Researcher: How does a binder cover exposed hydrocarbon on a small protein when charged side chains, which prefer water, lie right beside it? That is the problem at this largely helical site on a DUF2795 domain-containing protein from Gammaproteobacteria.

The target sequence is: MARGTEGDSPIEVGSYLKGIDYPANQDQLIEQAQRNGAGSEVLEIFKNLPNEQYRNMADVMKAYGDVR

The starting minibinder is: SFKEEIKARLKRIEETIKEYFGVNFKIDKERIVNGSAEETREEVHRVFMTTVNLVKRVAEKYPDDDPKGRELIDKGEDLQLEVIDIYVDVKAN

This is the structural model for those sequences.
């Protein structure tokens, strides 16, 4: 178990956005993650993403990979 | 059954990767449907990152408005979403 302590792998983080309507900006990502039960550590990940409009989940995952 | 449905979706991912990207990529389907939570997460993550890397390579090779590049990016993005959906569905069951 290489990372052991984190539930913030790309796929884990992305799962908190299930049900979101695209396009979505940063605030809408945070809001959807809150609805899906994200804790403060996951919410901080979305807060660190660029405040821009995301066309789909792949754009979000690309942005997440860029800032990680 | 749920497990057989998940395996079929994973097989379709393998087939799409081969058809559109020319890569023989093998998914350990038993690990996903029958593994521990950690084993499932590791294998799904490996599949997900493969789809991310495939899209990155296409985006580097083709201009943004090239029809062939667009088709491959769309297929890769569809795969990324399906892997996420599989992971969510497996976690829920």
């Amino acid at each position: 178990m290489a990372r052991g302590t984190e539930g913030d792998s790309p796929i884990e983080v992305g799962s908190y956005l299930k049900g979101i309507d695209y396009p979505a900006n940063q605030d809408q990502l945070i809001e959807q993650a809150q609805r899906n039960g994200a804790g403060s550590e996951v919410l901080e990940i979305f807060k660190n993403l660029p405040n821009e409009q995301y066309r789909n989940m792949a754009d979000v995952m690309k942005a997440y990979g860029d800032v990680r | 059954s749920f497990k057989e449905e998940i395996k079929a979706r994973l097989k379709r991912i393998e087939e799409t990767i081969k058809e559109y990207f020319g890569v023989n990529f093998k998914i350990d389907k038993e690990r996903i449907v029958n593994g521990s939570a950690e084993e499932t997460r590791e294998e799904v993550h490996r599949v997900f990152m493969t789809t991310v890397n495939l899209v990155k390579r296409v985006a580097e090779k083709y201009p943004d408005d090239d029809p062939k590049g667009r088709e491959l990016i769309d297929k890769g993005e569809d795969l990324q979403l399906e892997v996420i959906d599989i992971y969510v569905d497996v976690k829920a069951n």

Modeller: All the structures and binding effects here come from computation, not measurement. At the start, binder helices 3 and 4 face the target. The binder's H45, F48 and M49 rest against target P10, while its V44, F48, I84 and Y87 gather around target I11. Binder R41 and Y87 make polar contacts with target E12.

Researcher: What does N53→R do in binder helix 3?

Modeller: The mutant ranks about level with the start, which remains the running best. N53 has no lasting contact with the target, and the arginine mutant cannot be placed reliably, so there is little to interpret.

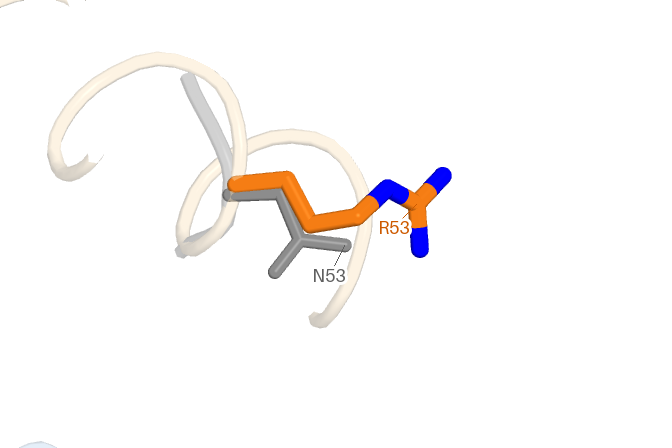
Binder mutation N53→R, with the old side chain gray and the new one orange; target residues, blue in other close-ups, are too distant to be drawn. Only one of the repeated predictions is pictured each time, with dashes for its possible hydrogen bonds; a bond that most other predictions lack is treated as absent in the text.

Researcher: And K56→L, further along that helix?

Modeller: It ranks far higher and becomes the running best. The lysine has no steady partner, whereas leucine packs against target A58 and K62. The binder also shifts, bringing its V55 onto target A58 and its D64 into a salt bridge with target R55. Leucine probably suits the nonpolar surface formed by the alanine methyl and the hydrocarbon stem of the target's lysine.

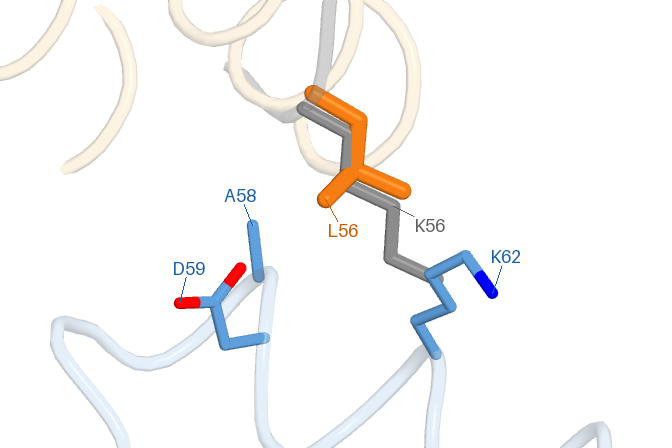
Binder mutation K56→L with target A58, D59 and K62, the old binder laid onto the new pose.

Researcher: With L56 carried forward, how does D85→W in helix 4 fare?

Modeller: It ranks far lower, so D85 stays. The aspartate forms a salt bridge with target K18, and with tryptophan the pose becomes uncertain. Either the lost charge pair or the added bulk could be responsible.

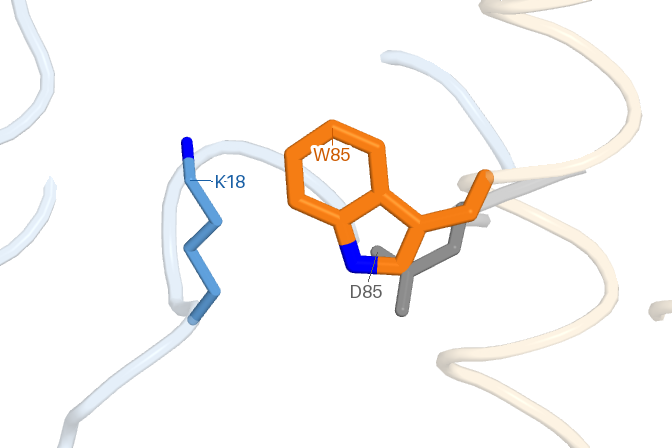
Binder mutation D85→W beside target K18.

Researcher: What about E77→F, also in helix 4?

Modeller: This mutant too ranks far lower than the running best. E77 only grazes target N56 and M57, and no dependable pose emerges with phenylalanine. A large, rigid ring may not fit at this edge, though the contacts cannot establish that.

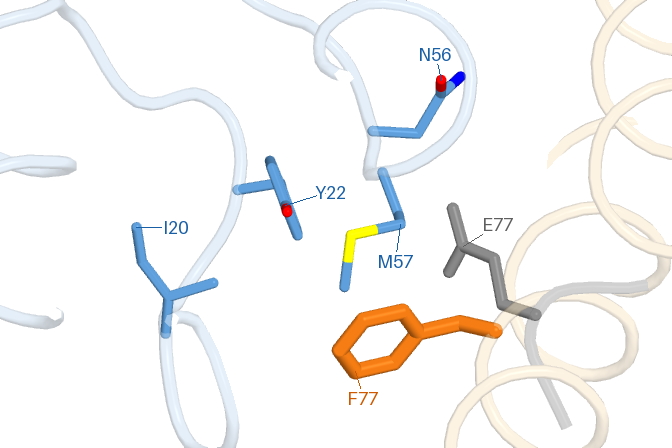
Binder mutation E77→F with target I20, Y22, N56 and M57.

Researcher: How does V44→Y in helix 3 compare?

Modeller: The ranking hardly moves, and valine is kept. In the running best, V44 just brushes target I11, while tyrosine packs against it. There seems to be room for a ring here, but the fuller contact brings no predicted benefit.

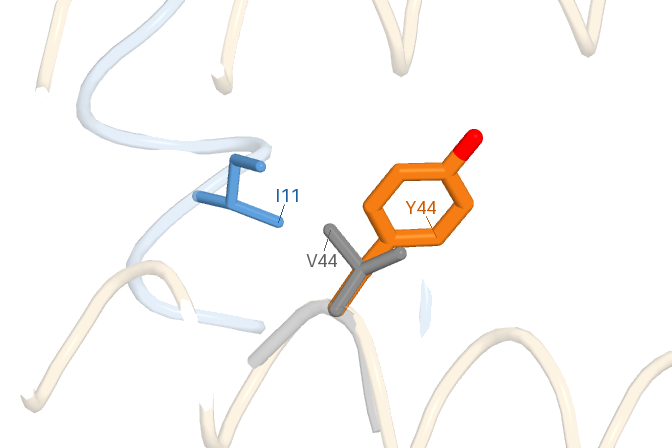
Binder mutation V44→Y beside target I11.

Researcher: What happens with L56→V?

Modeller: That ranks far lower, and leucine stays. Valine scarcely reaches target A58 and K62, where leucine sits snugly. It is one carbon smaller and branches closer to the backbone, which suggests that this position needs reach as well as nonpolar character.

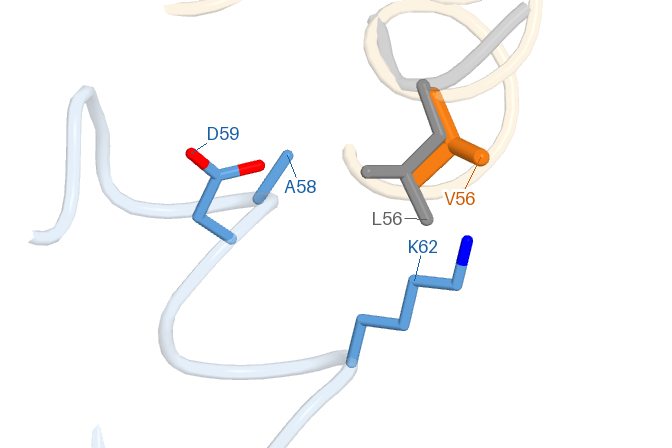
Binder mutation L56→V with target A58, D59 and K62.

Researcher: And V88→L, in helix 4?

Modeller: It ranks higher, so the running best now carries both L56 and L88. Valine makes no consistent target contact, while leucine lightly touches target K18. So faint a contact is a thin explanation. Leucine's greater tendency to form helices may also contribute.

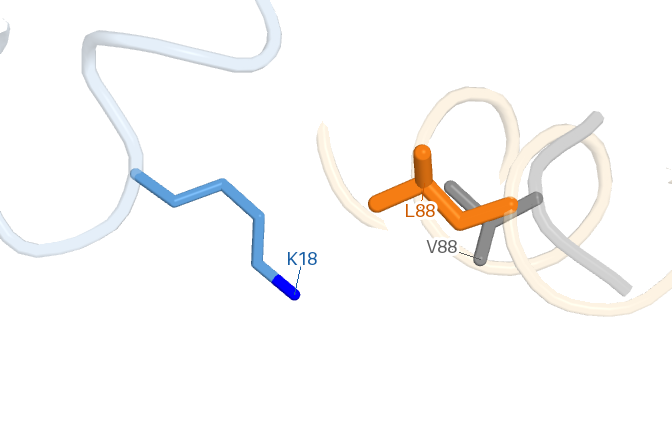
Binder mutation V88→L beside target K18.

Researcher: On that background, what does L56→D do?

Modeller: The mutant ranks far lower and is set aside. Aspartate forms a salt bridge with target K62, but leucine's packing on A58 and K62 is gone. An exposed charge pair competes with water, and it apparently cannot make up for leaving that nonpolar surface uncovered.

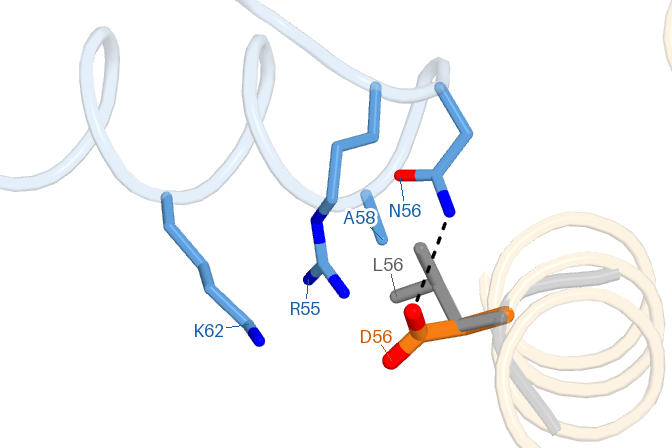
Binder mutation L56→D with target R55, N56, A58 and K62, the old binder laid onto the new pose.

Researcher: Where does I84→V in helix 4 rank?

Modeller: Far lower, so isoleucine is retained. In the running best, I84 spans target I11, S15 and K18, whereas valine keeps only S15. The side chains differ by a single carbon, which implies a close fit against this target helix.

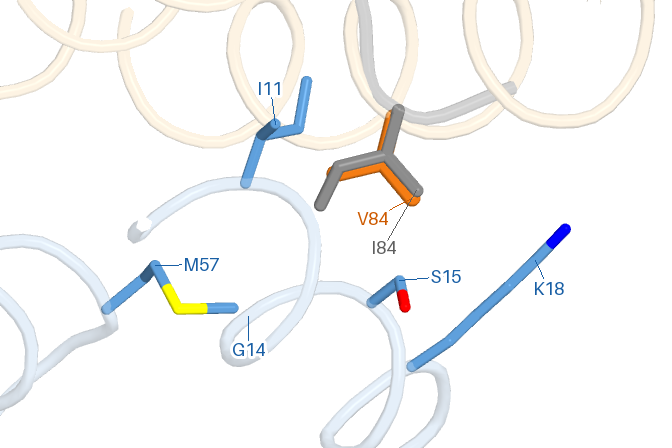
Binder mutation I84→V with target I11, G14, S15, K18 and M57.

Researcher: What about L56→K, which restores the starting residue?

Modeller: It ranks far lower than the running best, which keeps L56. Lysine only skims target A58. In addition, binder F48 and V52 lose their packing on target M61, and binder V55 comes away from A58. Leucine therefore seems to help seat a whole stretch of helix 3.

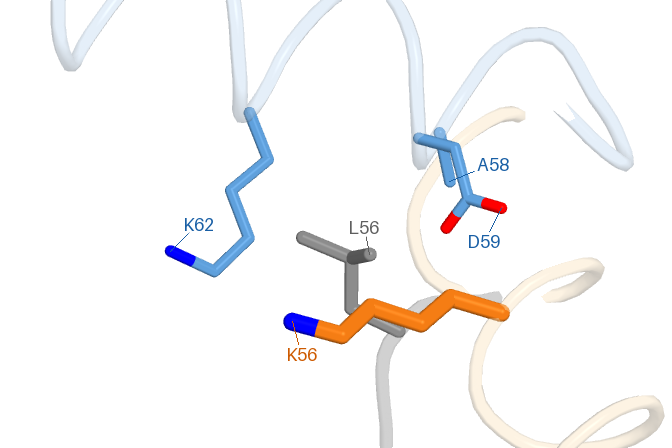
Binder mutation L56→K with target A58, D59 and K62.

Researcher: How does H45→D, earlier in helix 3, turn out?

Modeller: This one ranks higher, and D45 joins L56 and L88 in the running best. Histidine simply rests on target P10. Aspartate packs against P10 and I11 and hydrogen bonds to target S9 and the backbone of I11, while binder R41 gains contact with S9. Backbone NH groups at the start of a helix lack their usual partners, so a short, negatively charged acceptor plausibly suits this spot on the target.

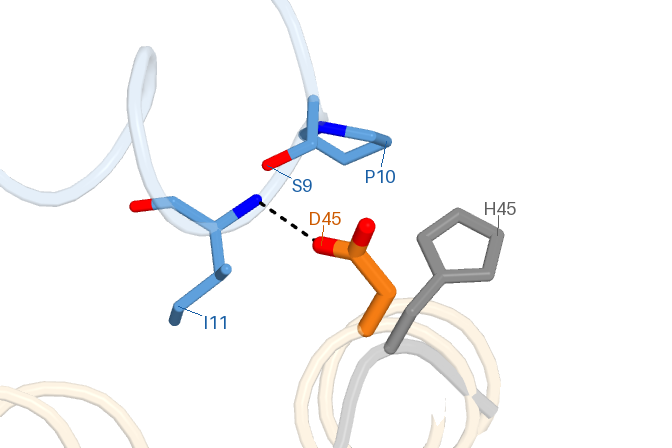
Binder mutation H45→D with target S9, P10 and I11.

Researcher: What comes of E77→T in helix 4?

Modeller: It ranks about the same, and E77 stays. Glutamate's glancing contact with target N56 disappears with threonine, and binder R41 picks up target E6. Since threonine is tolerated, the earlier phenylalanine result more likely reflects the ring than the loss of charge.

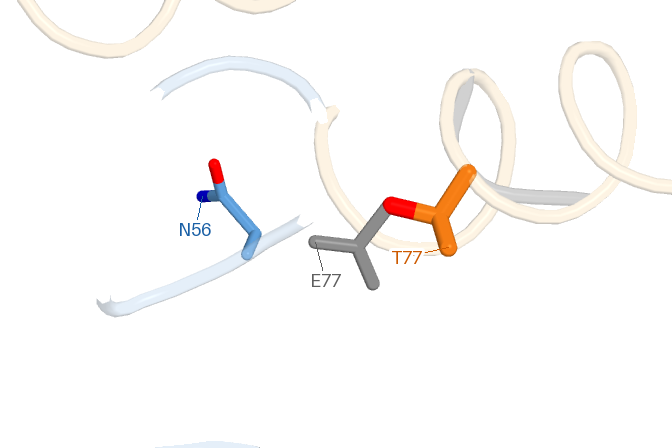
Binder mutation E77→T beside target N56.

Researcher: And E38→D in helix 3?

Modeller: There is no real change in rank, so the running best stands. Neither acid holds a contact with the target. Elsewhere, binder R41 gains target E6 and binder D45 loses its hydrogen bond to target S9, which hints that this particular bond is dispensable.

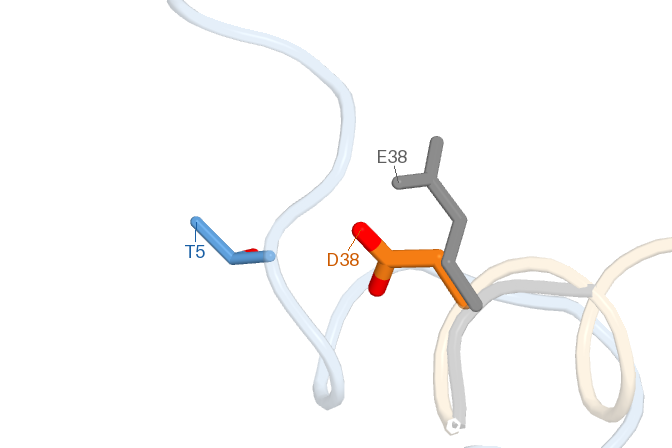
Binder mutation E38→D with target T5.

Researcher: What is the effect of Y87→H in helix 4?

Modeller: The two rank roughly alike, and tyrosine remains. Tyrosine lies against target I11 and E12 and hydrogen bonds to E12. Histidine preserves the I11 packing and the E12 bond, although binder D45 again loses its bond to target S9. Either polar ring appears able to do the job.

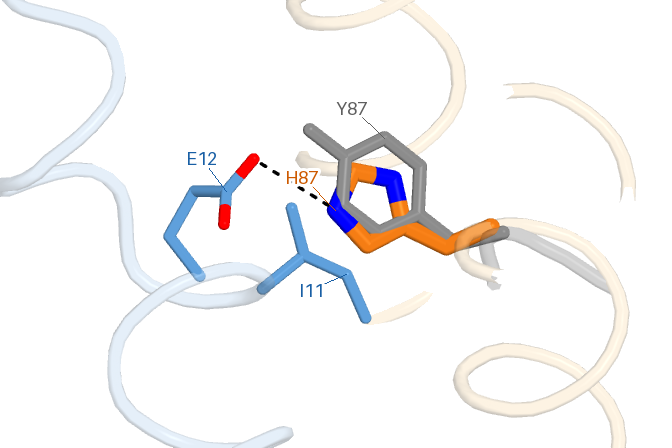
Binder mutation Y87→H with target I11 and E12.

Researcher: How about V52→I in helix 3?

Modeller: It ranks on a par with the running best and is not carried forward. Valine already packs against target A58 and M61, and isoleucine adds M57. The extra carbon fits, but valine may already cover the surface that matters.

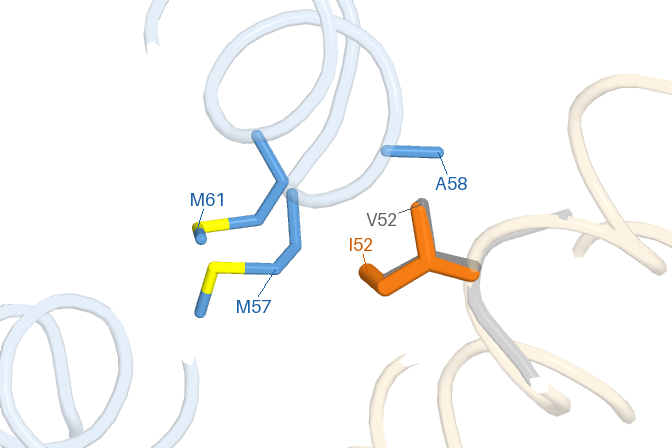
Binder mutation V52→I with target M57, A58 and M61.

Researcher: What does K91→M do, near the end of helix 4?

Modeller: The rank is essentially unchanged, so K91 is kept. Lysine forms a salt bridge with target E12, while methionine finds no steady partner. That charge pair seems to add little to predicted binding.

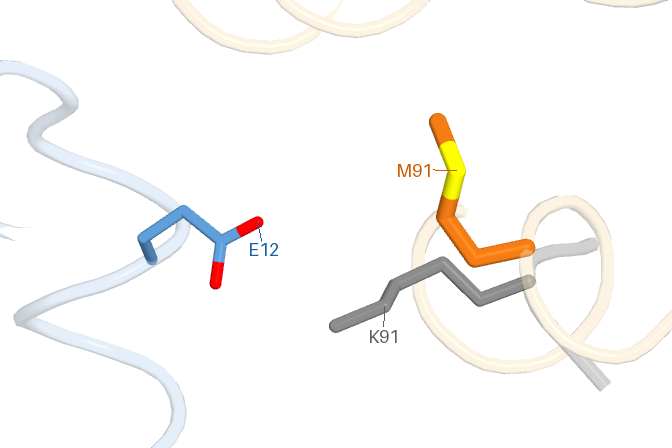
Binder mutation K91→M beside target E12.

Researcher: And R41→L in helix 3?

Modeller: It ranks about level, leaving arginine in place. R41 leans on target S9, whereas leucine makes only a slight contact with target E6. The arginine's partners vary between mutants, as might be expected of a flexible residue at the rim.

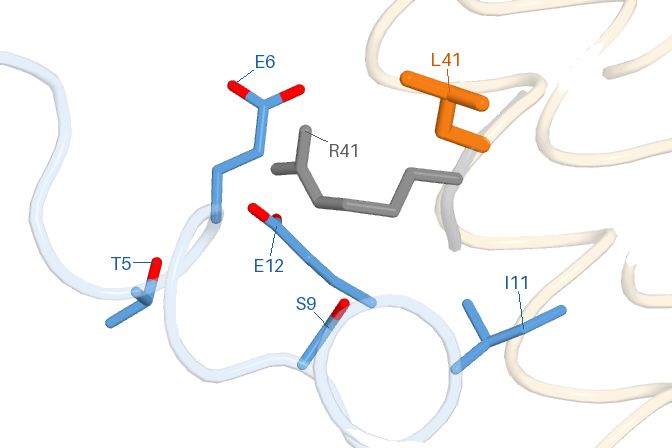
Binder mutation R41→L with target T5, E6, S9, I11 and E12.

Researcher: Which design is best overall?

Modeller: The one combining H45→D, K56→L and V88→L. It ranks far higher than the start, and its interface is predicted with confidence.

Its sequence is: SFKEEIKARLKRIEETIKEYFGVNFKIDKERIVNGSAEETREEVDRVFMTTVNLVLRVAEKYPDDDPKGRELIDKGEDLQLEVIDIYLDVKAN

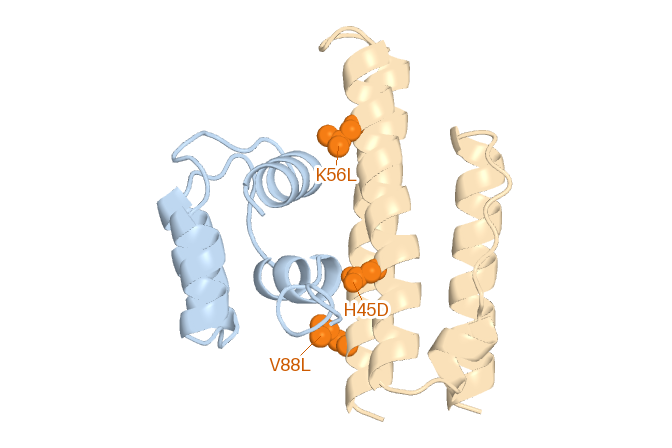
The whole final complex, with the target pale blue, the binder pale orange and the side chains that differ from the start as orange spheres.

Researcher: So what does this target want from a binder?

Modeller: The predictions favor nonpolar packing across two neighbouring patches. Binder V44, M49, I84 and Y87 cover the one around target P10 and I11. Binder V52, V55 and L56 cover the one around target A58, M61 and K62, and binder F48 bridges both. The roles of F48, M49 and V55 rest on modelled contacts alone.

The clearest preferences on the binder are for leucine at 56 and isoleucine at 84, probably for their nonpolar reach, with a smaller preference for leucine at 88. Aspartate is favored at 45, facing the backbone of target I11, and is worth keeping at 85, opposite target K18. Binder position 87 accepts tyrosine or histidine, and positions 38, 41, 44, 52 and 91 tolerate their substitutions without gain.

The predictions argue against shortening binder 56 or 84 to valine, placing a charge at 56 even when it makes a salt bridge, and putting a bulky aromatic ring at 77 or 85.